# Mutating a nanobody against a DUF91 protein

Target, a DUF91 domain-containing protein from a Thermoprotei archaeon: MYHGLKGSKVEVDVIIREGEVVAIEAESYAEEEDVDALALKTRYLERILGKRVAKAYIVAVNISKEALKRAKELGIEAISGNTVG

Starting nanobody, numbered sequentially along its chain: QVQLVESGGGLVQAGGSLRLSCAASGRSFLTFDVGWFRQAQGKEREFVATIRVSLGTTYYTNSVKGRFTISRDDATNTVYLQMNSLKPEDTAIYYCAATTNLNVPDGTKEEEYSYWGQGTQVTVSS

The predicted pose of the binder on its target:
């Protein structure tokens, strides 16, 4: 029995707005690792699409202080109701 | 923490070639935009070439287009600048620069880059 070769589940909505590819990920609680994962998914998405992803958003009910700082460092826009930490 | 180390500079006759290398410690370049800038004595530092590593897309300043090629090698985590048909006006200190910020519009501005190498001297003699 093989263990869990993870199938590729990508929970990133992709929309095209004004000719630009935009990636959006929604979370109930966003932590730093969620932001790092989005950054990597976005670059992988660029390789798959052959197009630049101009904007990435992480949308959360709650976001940790560490995740908010990380999002700023990576140029990912964070939208949340609360910052916790 | 990202540290960039350039190598490959030196003295070369006009018409010759050099290949500059930019190696990063500790992290894959996949999530980076990587650029080369140069500064000639008495001049402001200027953009030379950039690569968005995820896409492999490149852009060059007009004066080097057709002569210089920026490229990447994921296996060695290195970005290269191949400089052919060198001219005396290419004489400068060459700097490697990198950023992980997604919002780098075109990669031609110094302000868009967060990490910088120490520079390597390229001198092209007549």
């Amino acid at each position: 029995m093989y263990h869990g070769l993870k199938g590729s589940k990508v929970e990133v909505d992709v929309i095209i707005r004004e000719g630009e590819v935009v990636a959006i990920e929604a979370e109930s609680y966003a932590e730093e690792e969620d932001v790092d994962a989005l950054a990597l998914k976005t670059r992988y998405l660029e390789r798959i699409l052959g197009k630049r992803v101009a904007k990435a958003y992480i949308v959360a009910v709650n976001i940790s202080k560490e995740a908010l700082k990380r999002a700023k460092e990576l140029g990912i826009e964070a939208i949340s109701g609360n910052t916790v930490g | 923490q990202v540290q960039l180390v350039e190598s490959g500079g030196g003295l070369v006759q006009a018409g010759g070639s050099l290949r500059l290398s930019c190696a990063a410690s500790g992290r894959s370049f996949l999530t980076f935009d990587v650029g080369w800038f140069r500064q000639a004595q008495g001049k402001e530092r200027e953009f030379v070439a950039t690569i968005r590593v995820s896409l492999g897309t490149t852009y060059y300043t007009n004066s080097v287009k057709g002569r210089f090629t920026i490229s990447r090698d994921d296996a060695t985590n290195t970005v290269y600048l191949q400089m052919n048909s060198l001219k005396p006006e290419d004489t400068a200190i060459y700097y490697c620069a990198a950023t992980t910020n997604l919002n780098v519009p075109d990669g031609t501005k110094e302000e868009e880059y967060s990490y910088w190498g120490q520079g390597t001297q390229v001198t092209v003699s007549s």

Every structure and outcome here is a computed prediction, with nothing measured in a lab.

## 1. F32I/D33L

Is the nanobody predicted to bind better with F32I/D33L? Yes, far better. In CDR1, Phe32 has no steady contact, whereas Ile32 packs against the target's helical Arg43. Asp33 only grazes that arginine, and Leu33 makes no lasting contact. The binder's Leu30 also gains a backbone hydrogen bond to Arg43 and packing on target Leu74. Isoleucine may suit the arginine's hydrocarbon stem, though either mutation could be responsible. This mutant becomes the baseline.

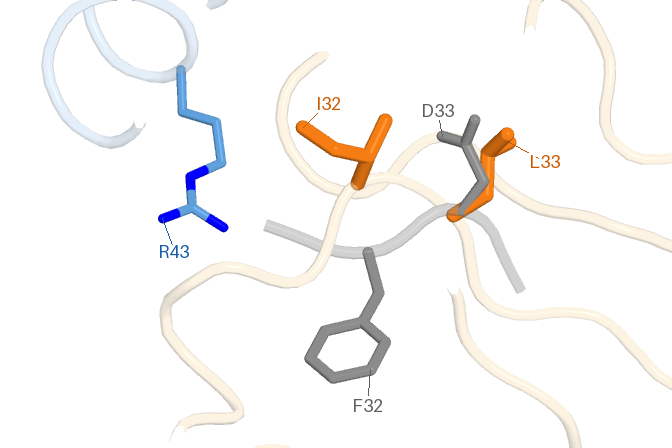
F32I/D33L beside target Arg43, with old side chains in gray, new ones in orange and target residues in blue. These views use one predicted model apiece and draw its polar contacts as dashes; a bond that most other predictions lack is treated as absent in the text.

## 2. N103L/P105V

Does N103L/P105V strengthen or weaken the modelled complex? It strengthens it. In CDR3, Leu103 gives up asparagine's hydrogen bond to the backbone of target Gly75 but still rests against that loop residue. Val105 packs on target Arg52, which proline hardly reached. Added nonpolar contact plausibly outweighs the lost bond, and both mutations join the baseline.

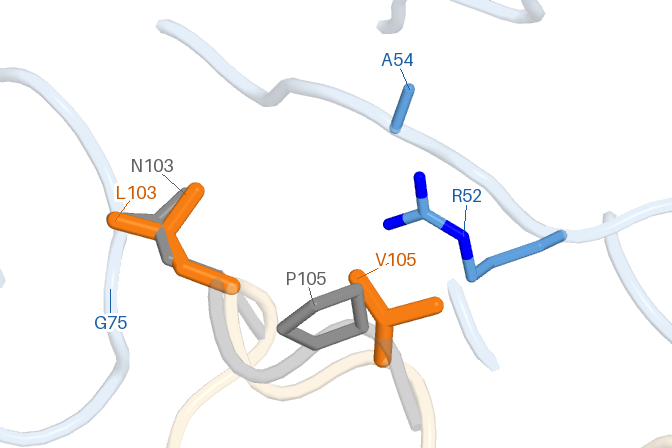
N103L/P105V with target Arg52, Ala54 and Gly75.

## 3. F29I/L30M

Should we expect F29I/L30M to boost binding? No, expect a steep decline. In the baseline's CDR1, Phe29 lies against target Leu40, while Leu30 touches target Asp36 and Leu74 and bonds through its backbone to Arg43. The mutant cannot be placed reliably, so its contacts are unknown. Both replacements are hydrophobic, which suggests that this property alone is not enough.

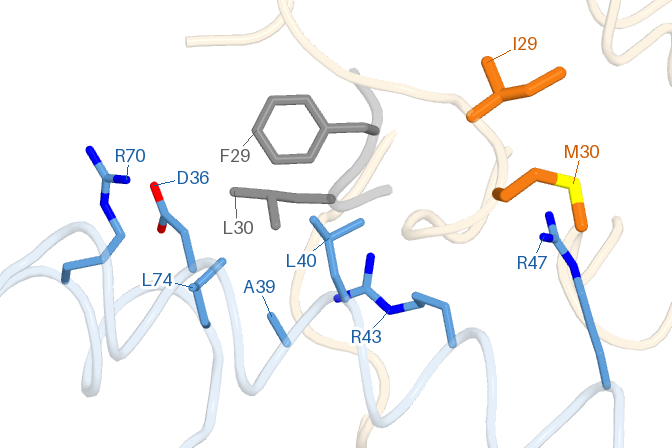
F29I/L30M laid onto the baseline's pose, near target Asp36, Leu40, Arg43 and Leu74.

## 4. R27Y/I32W

Is predicted binding preserved in R27Y/I32W? No, it is reduced. Tyr27 in CDR1 replaces a positive charge near target Arg70 with hydrogen bonds to Arg70 and Glu73, which looks attractive. But Trp32 loses isoleucine's packing on target Arg43, and the binder's Leu30 shifts, losing its bond to that arginine. The bulky indole may cost more than the tyrosine gains.

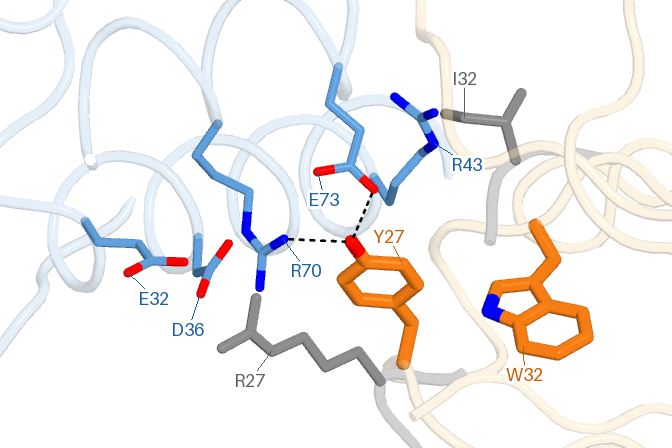
R27Y/I32W with target Arg43, Arg70 and Glu73.

## 5. S54N/L55N

Does the nanobody bind better with S54N/L55N in the prediction? No, worse. In CDR2, Asn54 still touches target Arg43 but lacks serine's hydrogen bond to its backbone. Leu55 spans target Glu46 and the loop of Gly50, Lys51 and Arg52, whereas Asn55 keeps only Gly50. A polar amide probably covers the stems of these charged residues poorly.

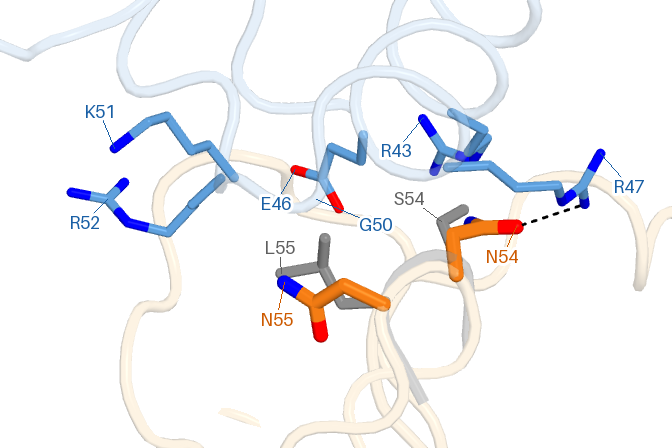
S54N/L55N with target Arg43, Glu46 and Gly50 to Arg52.

## 6. V53L/L102P

Is V53L/L102P predicted to strengthen or weaken the complex? It weakens it greatly, leaving no dependable pose. Val53 in CDR2 only brushes target Arg47. Leu102 in CDR3, however, packs on target Val53, Lys55 and Ala56 and forms a backbone-to-backbone hydrogen bond with Leu74. Proline restricts the backbone and has no amide hydrogen to donate, making it the likelier cause.

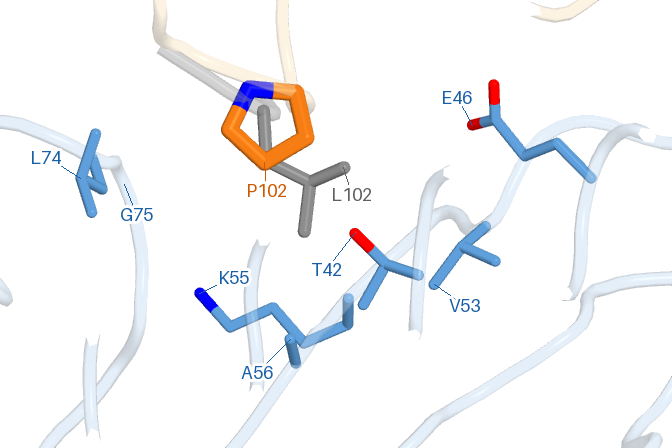
L102P with target Val53, Lys55, Ala56 and Leu74.

## 7. L55V/L103F

Is a boost in binding likely from L55V/L103F? No, a large drop is expected. Val55 keeps target Glu46 and Lys51 but loses Gly50 and Arg52. Phe103 stays on target Gly75 and adds Glu77. Valine may be too short to cover the loop, and the ring's extra contact does not rescue the pair.

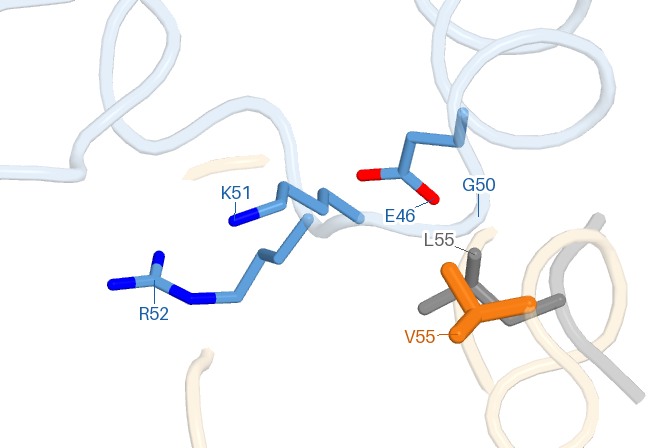
L55V with target Glu46, Gly50, Lys51 and Arg52.

## 8. L55Y/L103M

Does modelled binding hold up with L55Y/L103M? No, it falls. Tyr55 keeps all of leucine's partners, and Met103 adds target Lys55 to its contact with Gly75. These contacts do not explain the decline, although the binder's Leu30 does lose its hydrogen bond to target Arg43. Touching the same residues need not mean fitting them equally well.

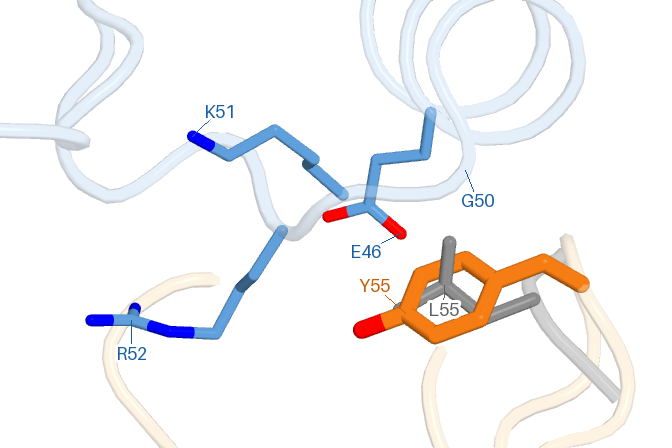
L55Y with target Glu46, Gly50, Lys51 and Arg52.

## 9. L30P/N101D

Should the nanobody bind better with L30P/N101D? No, the prediction is far worse, with no trustworthy placement. Proline could distort CDR1 where Leu30's backbone bonds to target Arg43. In CDR3, Asn101 lightly touches target Glu73, Leu74 and Gly75, so aspartate could bring a negative charge near the glutamate. Either change might do the damage.

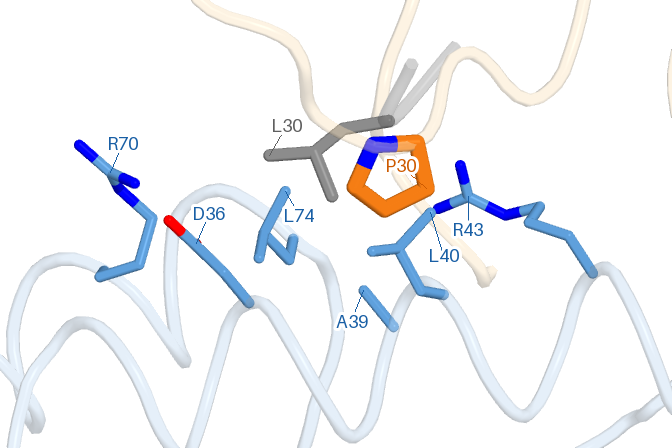
L30P laid onto the baseline's pose, near target Asp36, Arg43 and Leu74.

## 10. R52L/L55I

Does R52L/L55I make the computed complex stronger or weaker? Much weaker. The binder's Arg52, in CDR2, forms a salt bridge with target Glu46 while lying against the target's own Arg52. Leucine keeps that packing and removes the like-charge pairing, but forfeits the bridge. Ile55 and the binder's Val105 both lose touch with target Arg52. The bridge may be worth the nearby repulsion.

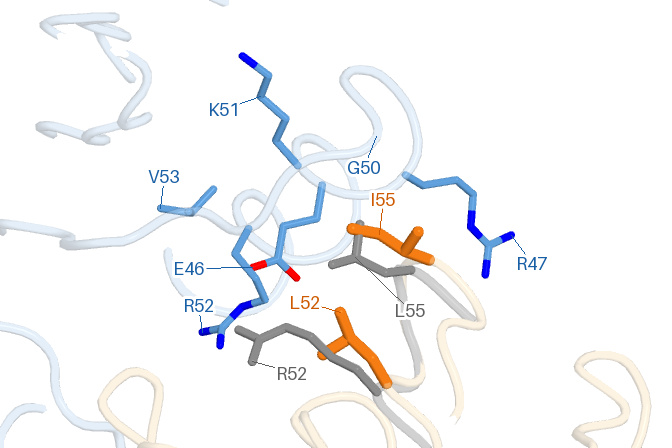
R52L/L55I with target Glu46 and Gly50 to Arg52.

## 11. S54F/V105N

Can we expect S54F/V105N to improve binding? No, expect a decline. Phe54 spreads over target Arg43, Tyr44 and Arg47, but cannot make serine's hydrogen bond. Asn105 only skims target Arg52, where valine packed. The wider aromatic contact apparently fails to make up for these losses.

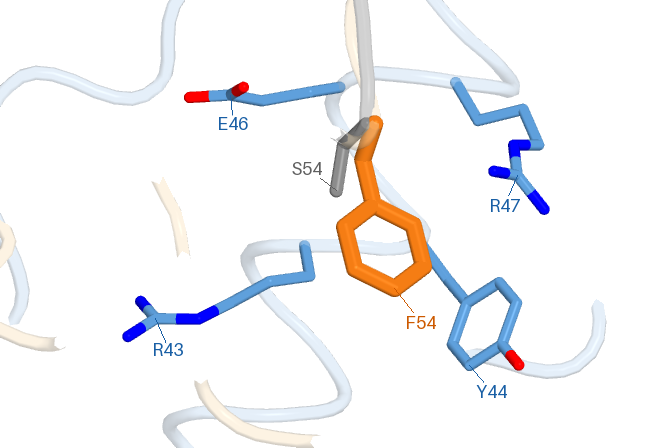
S54F with target Arg43, Tyr44, Glu46 and Arg47.

## 12. I32D/L55K

Is binding predicted to survive I32D/L55K intact? No, it is sharply reduced, and no reliable pose emerges. Aspartate near target Arg43 and lysine near target Glu46 might look like complementary charges. Yet both replace nonpolar side chains that pack on the target, and Lys55 could also face the target's Lys51 and Arg52. These sites seem to favor packing over charge.

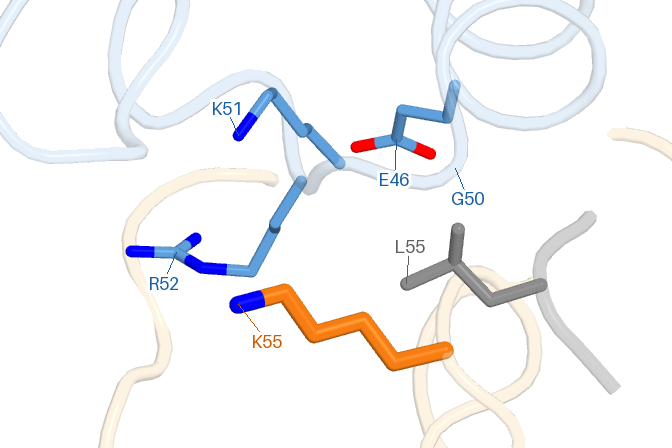
L55K with target Glu46, Gly50, Lys51 and Arg52.

## 13. F29V/L30R

Does F29V/L30R give better predicted binding? No, far worse. Val29 still packs on target Leu40. Arg30 keeps leucine's packing partners and adds a salt bridge to target Asp36, but it sits near the positive Arg70 and lacks the backbone bond to Arg43. The new bridge may not repay the repulsion and the lost bond.

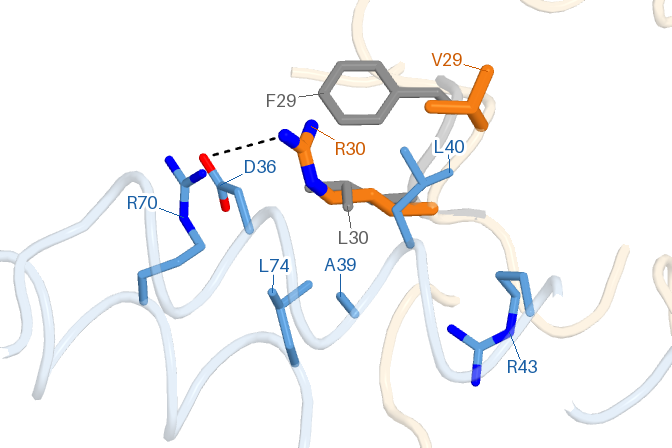
F29V/L30R with target Asp36, Leu40, Arg43, Arg70 and Leu74.

## 14. T31E/N101K

Should T31E/N101K strengthen or weaken the complex? It is predicted to weaken it greatly. Glu31 in CDR1, like threonine, scarcely touches target Arg43. Lys101 packs more closely than asparagine on target Leu74 and Gly75, while the binder's Val105 leaves target Arg52. Neither new charge finds a salt bridge, and the longer lysine may displace CDR3.

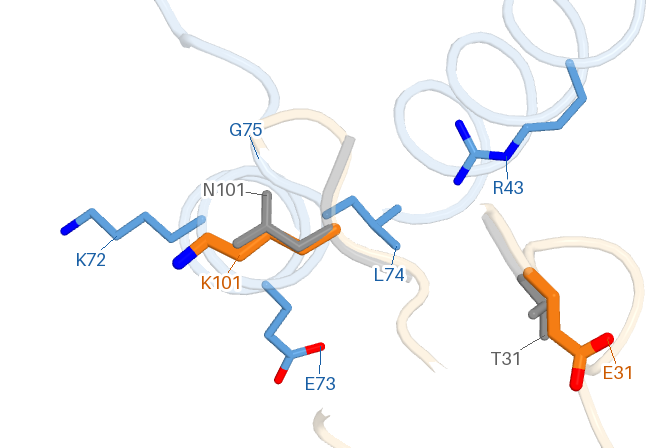
T31E/N101K with target Arg43, Glu73, Leu74 and Gly75.

## 15. T31R/S54N

Would we expect a boost from T31R/S54N? No, a severe decline, and the mutant's position is uncertain. Arg31 could bring a positive charge toward target Arg43, which threonine only grazes. Asn54 replaces the serine bonded to that arginine's backbone, a bond it failed to keep in mutant 5. Both may unsettle the hold on this helix.

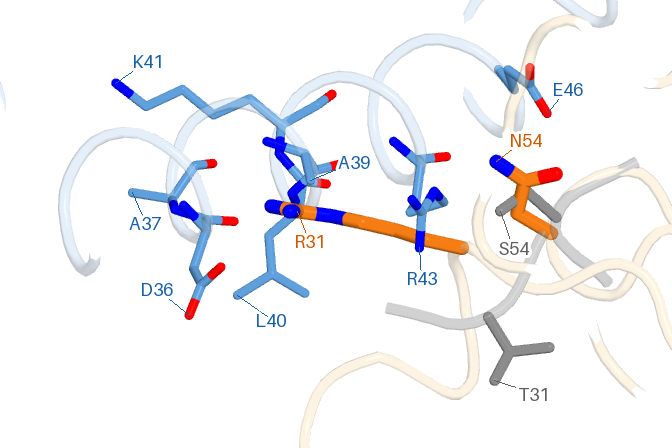
T31R/S54N laid onto the baseline's pose, near target Leu40, Arg43 and Glu46.

## 16. I32A/N101V

Is binding maintained in the model of I32A/N101V? No, it drops steeply, with no credible pose to inspect. Alanine is probably too short to reproduce Ile32's packing on target Arg43. Val101 puts a branched, nonpolar group where asparagine skirts target Glu73 to Gly75, perhaps changing the shape of CDR3.

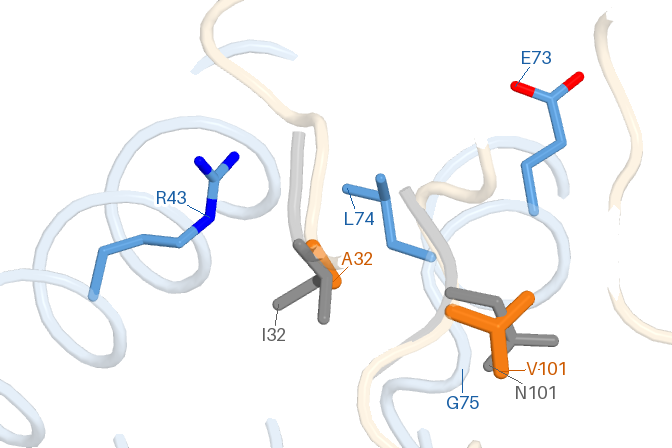
I32A/N101V with target Arg43, Glu73, Leu74 and Gly75.

## 17. T31I/N101G

Is the nanobody expected to bind better with T31I/N101G? No, much worse. Ile31 and Gly101 touch the target as faintly as the residues they replace, so their own contacts explain little. Elsewhere in the binder, Val105 loses its packing on target Arg52 and Val104 gains a backbone bond to it. Glycine's flexibility may let CDR3 rearrange.

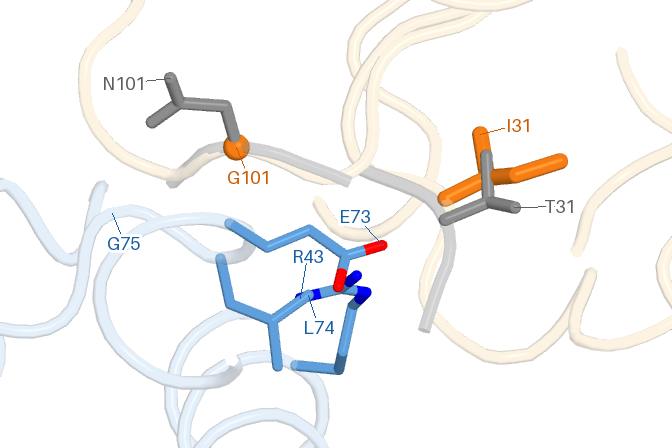
T31I/N101G with target Arg43, Glu73, Leu74 and Gly75.

## 18. R52F/L55Y

Does R52F/L55Y tighten or loosen the predicted complex? It loosens it greatly. Phe52 makes no steady contact, so the salt bridge to target Glu46 disappears. Tyr55 keeps most of leucine's partners but misses target Gly50, and the binder's Leu30 loses its bond to target Arg43. As in mutant 10, losing the bridge is a plausible contributor.

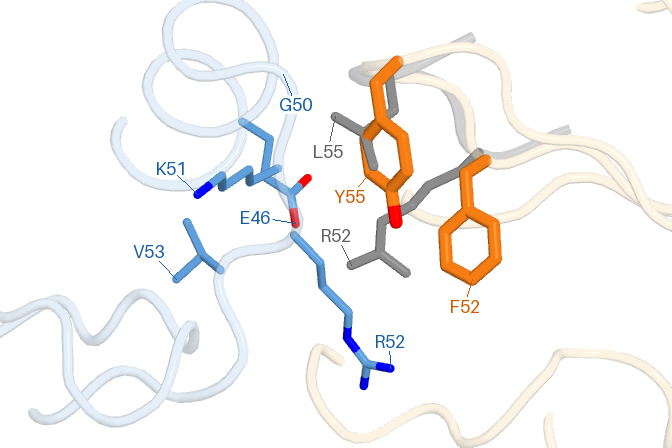
R52F/L55Y with target Glu46 and Gly50 to Arg52.

## 19. F29D/T31I

Should we expect F29D/T31I to boost binding? Yes, a boost is likely, and this mutant becomes the baseline. Asp29 lies against target Leu40 as phenylalanine did, Ile31 still barely reaches target Arg43, and the binder's Leu30 moves from target Leu74 to Leu40. These contacts do not clearly explain the gain. T31I also appears in mutant 17, so the decline there may owe more to N101G.

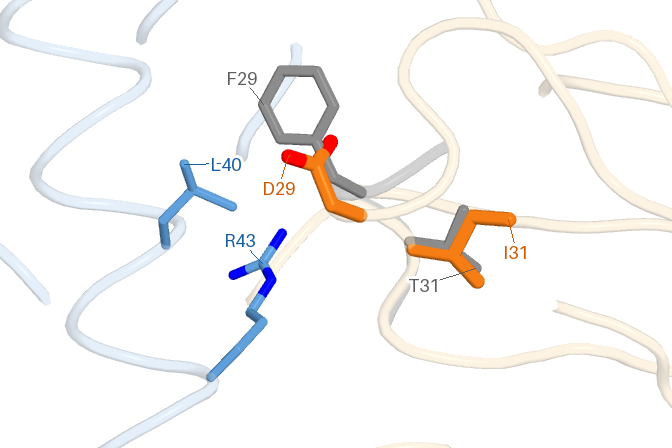
F29D/T31I with target Leu40 and Arg43.

## What the predictions favor

The best design combines F32I/D33L, N103L/P105V and F29D/T31I. Its interface is modelled with confidence, and it is predicted to bind far better than the starting nanobody.

Final sequence: QVQLVESGGGLVQAGGSLRLSCAASGRSDLIILVGWFRQAQGKEREFVATIRVSLGTTYYTNSVKGRFTISRDDATNTVYLQMNSLKPEDTAIYYCAATTNLLVVDGTKEEEYSYWGQGTQVTVSS

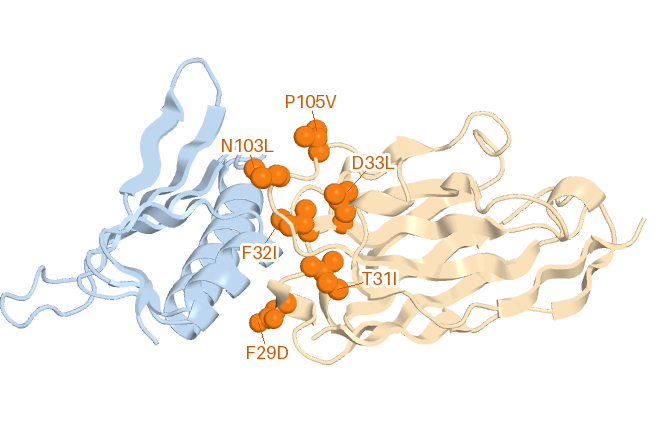
The whole final complex, with the target in pale blue, the binder in pale orange and side chains that differ from the start as orange spheres.

Because the mutations come in pairs, preferences at single positions are inferences. In CDR1, the predictions favor medium-sized aliphatic side chains against the target's helix: Leu30 on Leu40, with its backbone bonded to Arg43, and Ile32 on Arg43 itself. Position 29 accepts aspartate, and in the final model the binder's Arg27 forms a salt bridge with target Asp36.

In CDR2, they favor Arg52 for its salt bridge to target Glu46, a small serine at 54, and Leu55 across target Glu46 and the Gly50 to Arg52 loop. Every mutant that replaces Leu55 fares worse, whether the substitute is polar, aromatic or another aliphatic residue.

In CDR3, they favor Leu102 against target Val53, Lys55 and Ala56, with its backbone bonded to Leu74, along with Leu103 on target Gly75 and Val105 on target Arg52. Asn101 is best kept despite its faint contacts, since every mutant that changes it declines sharply.

The predictions argue against proline at the binder's backbone-bonded positions 30 and 102, bulky aromatics at 32, 52, 54 and 55, and charges at 30, 32 and 55. Although this target surface is rich in charge, it appears mainly to reward well-fitted nonpolar packing, held in place by backbone hydrogen bonds and the salt bridge to Glu46.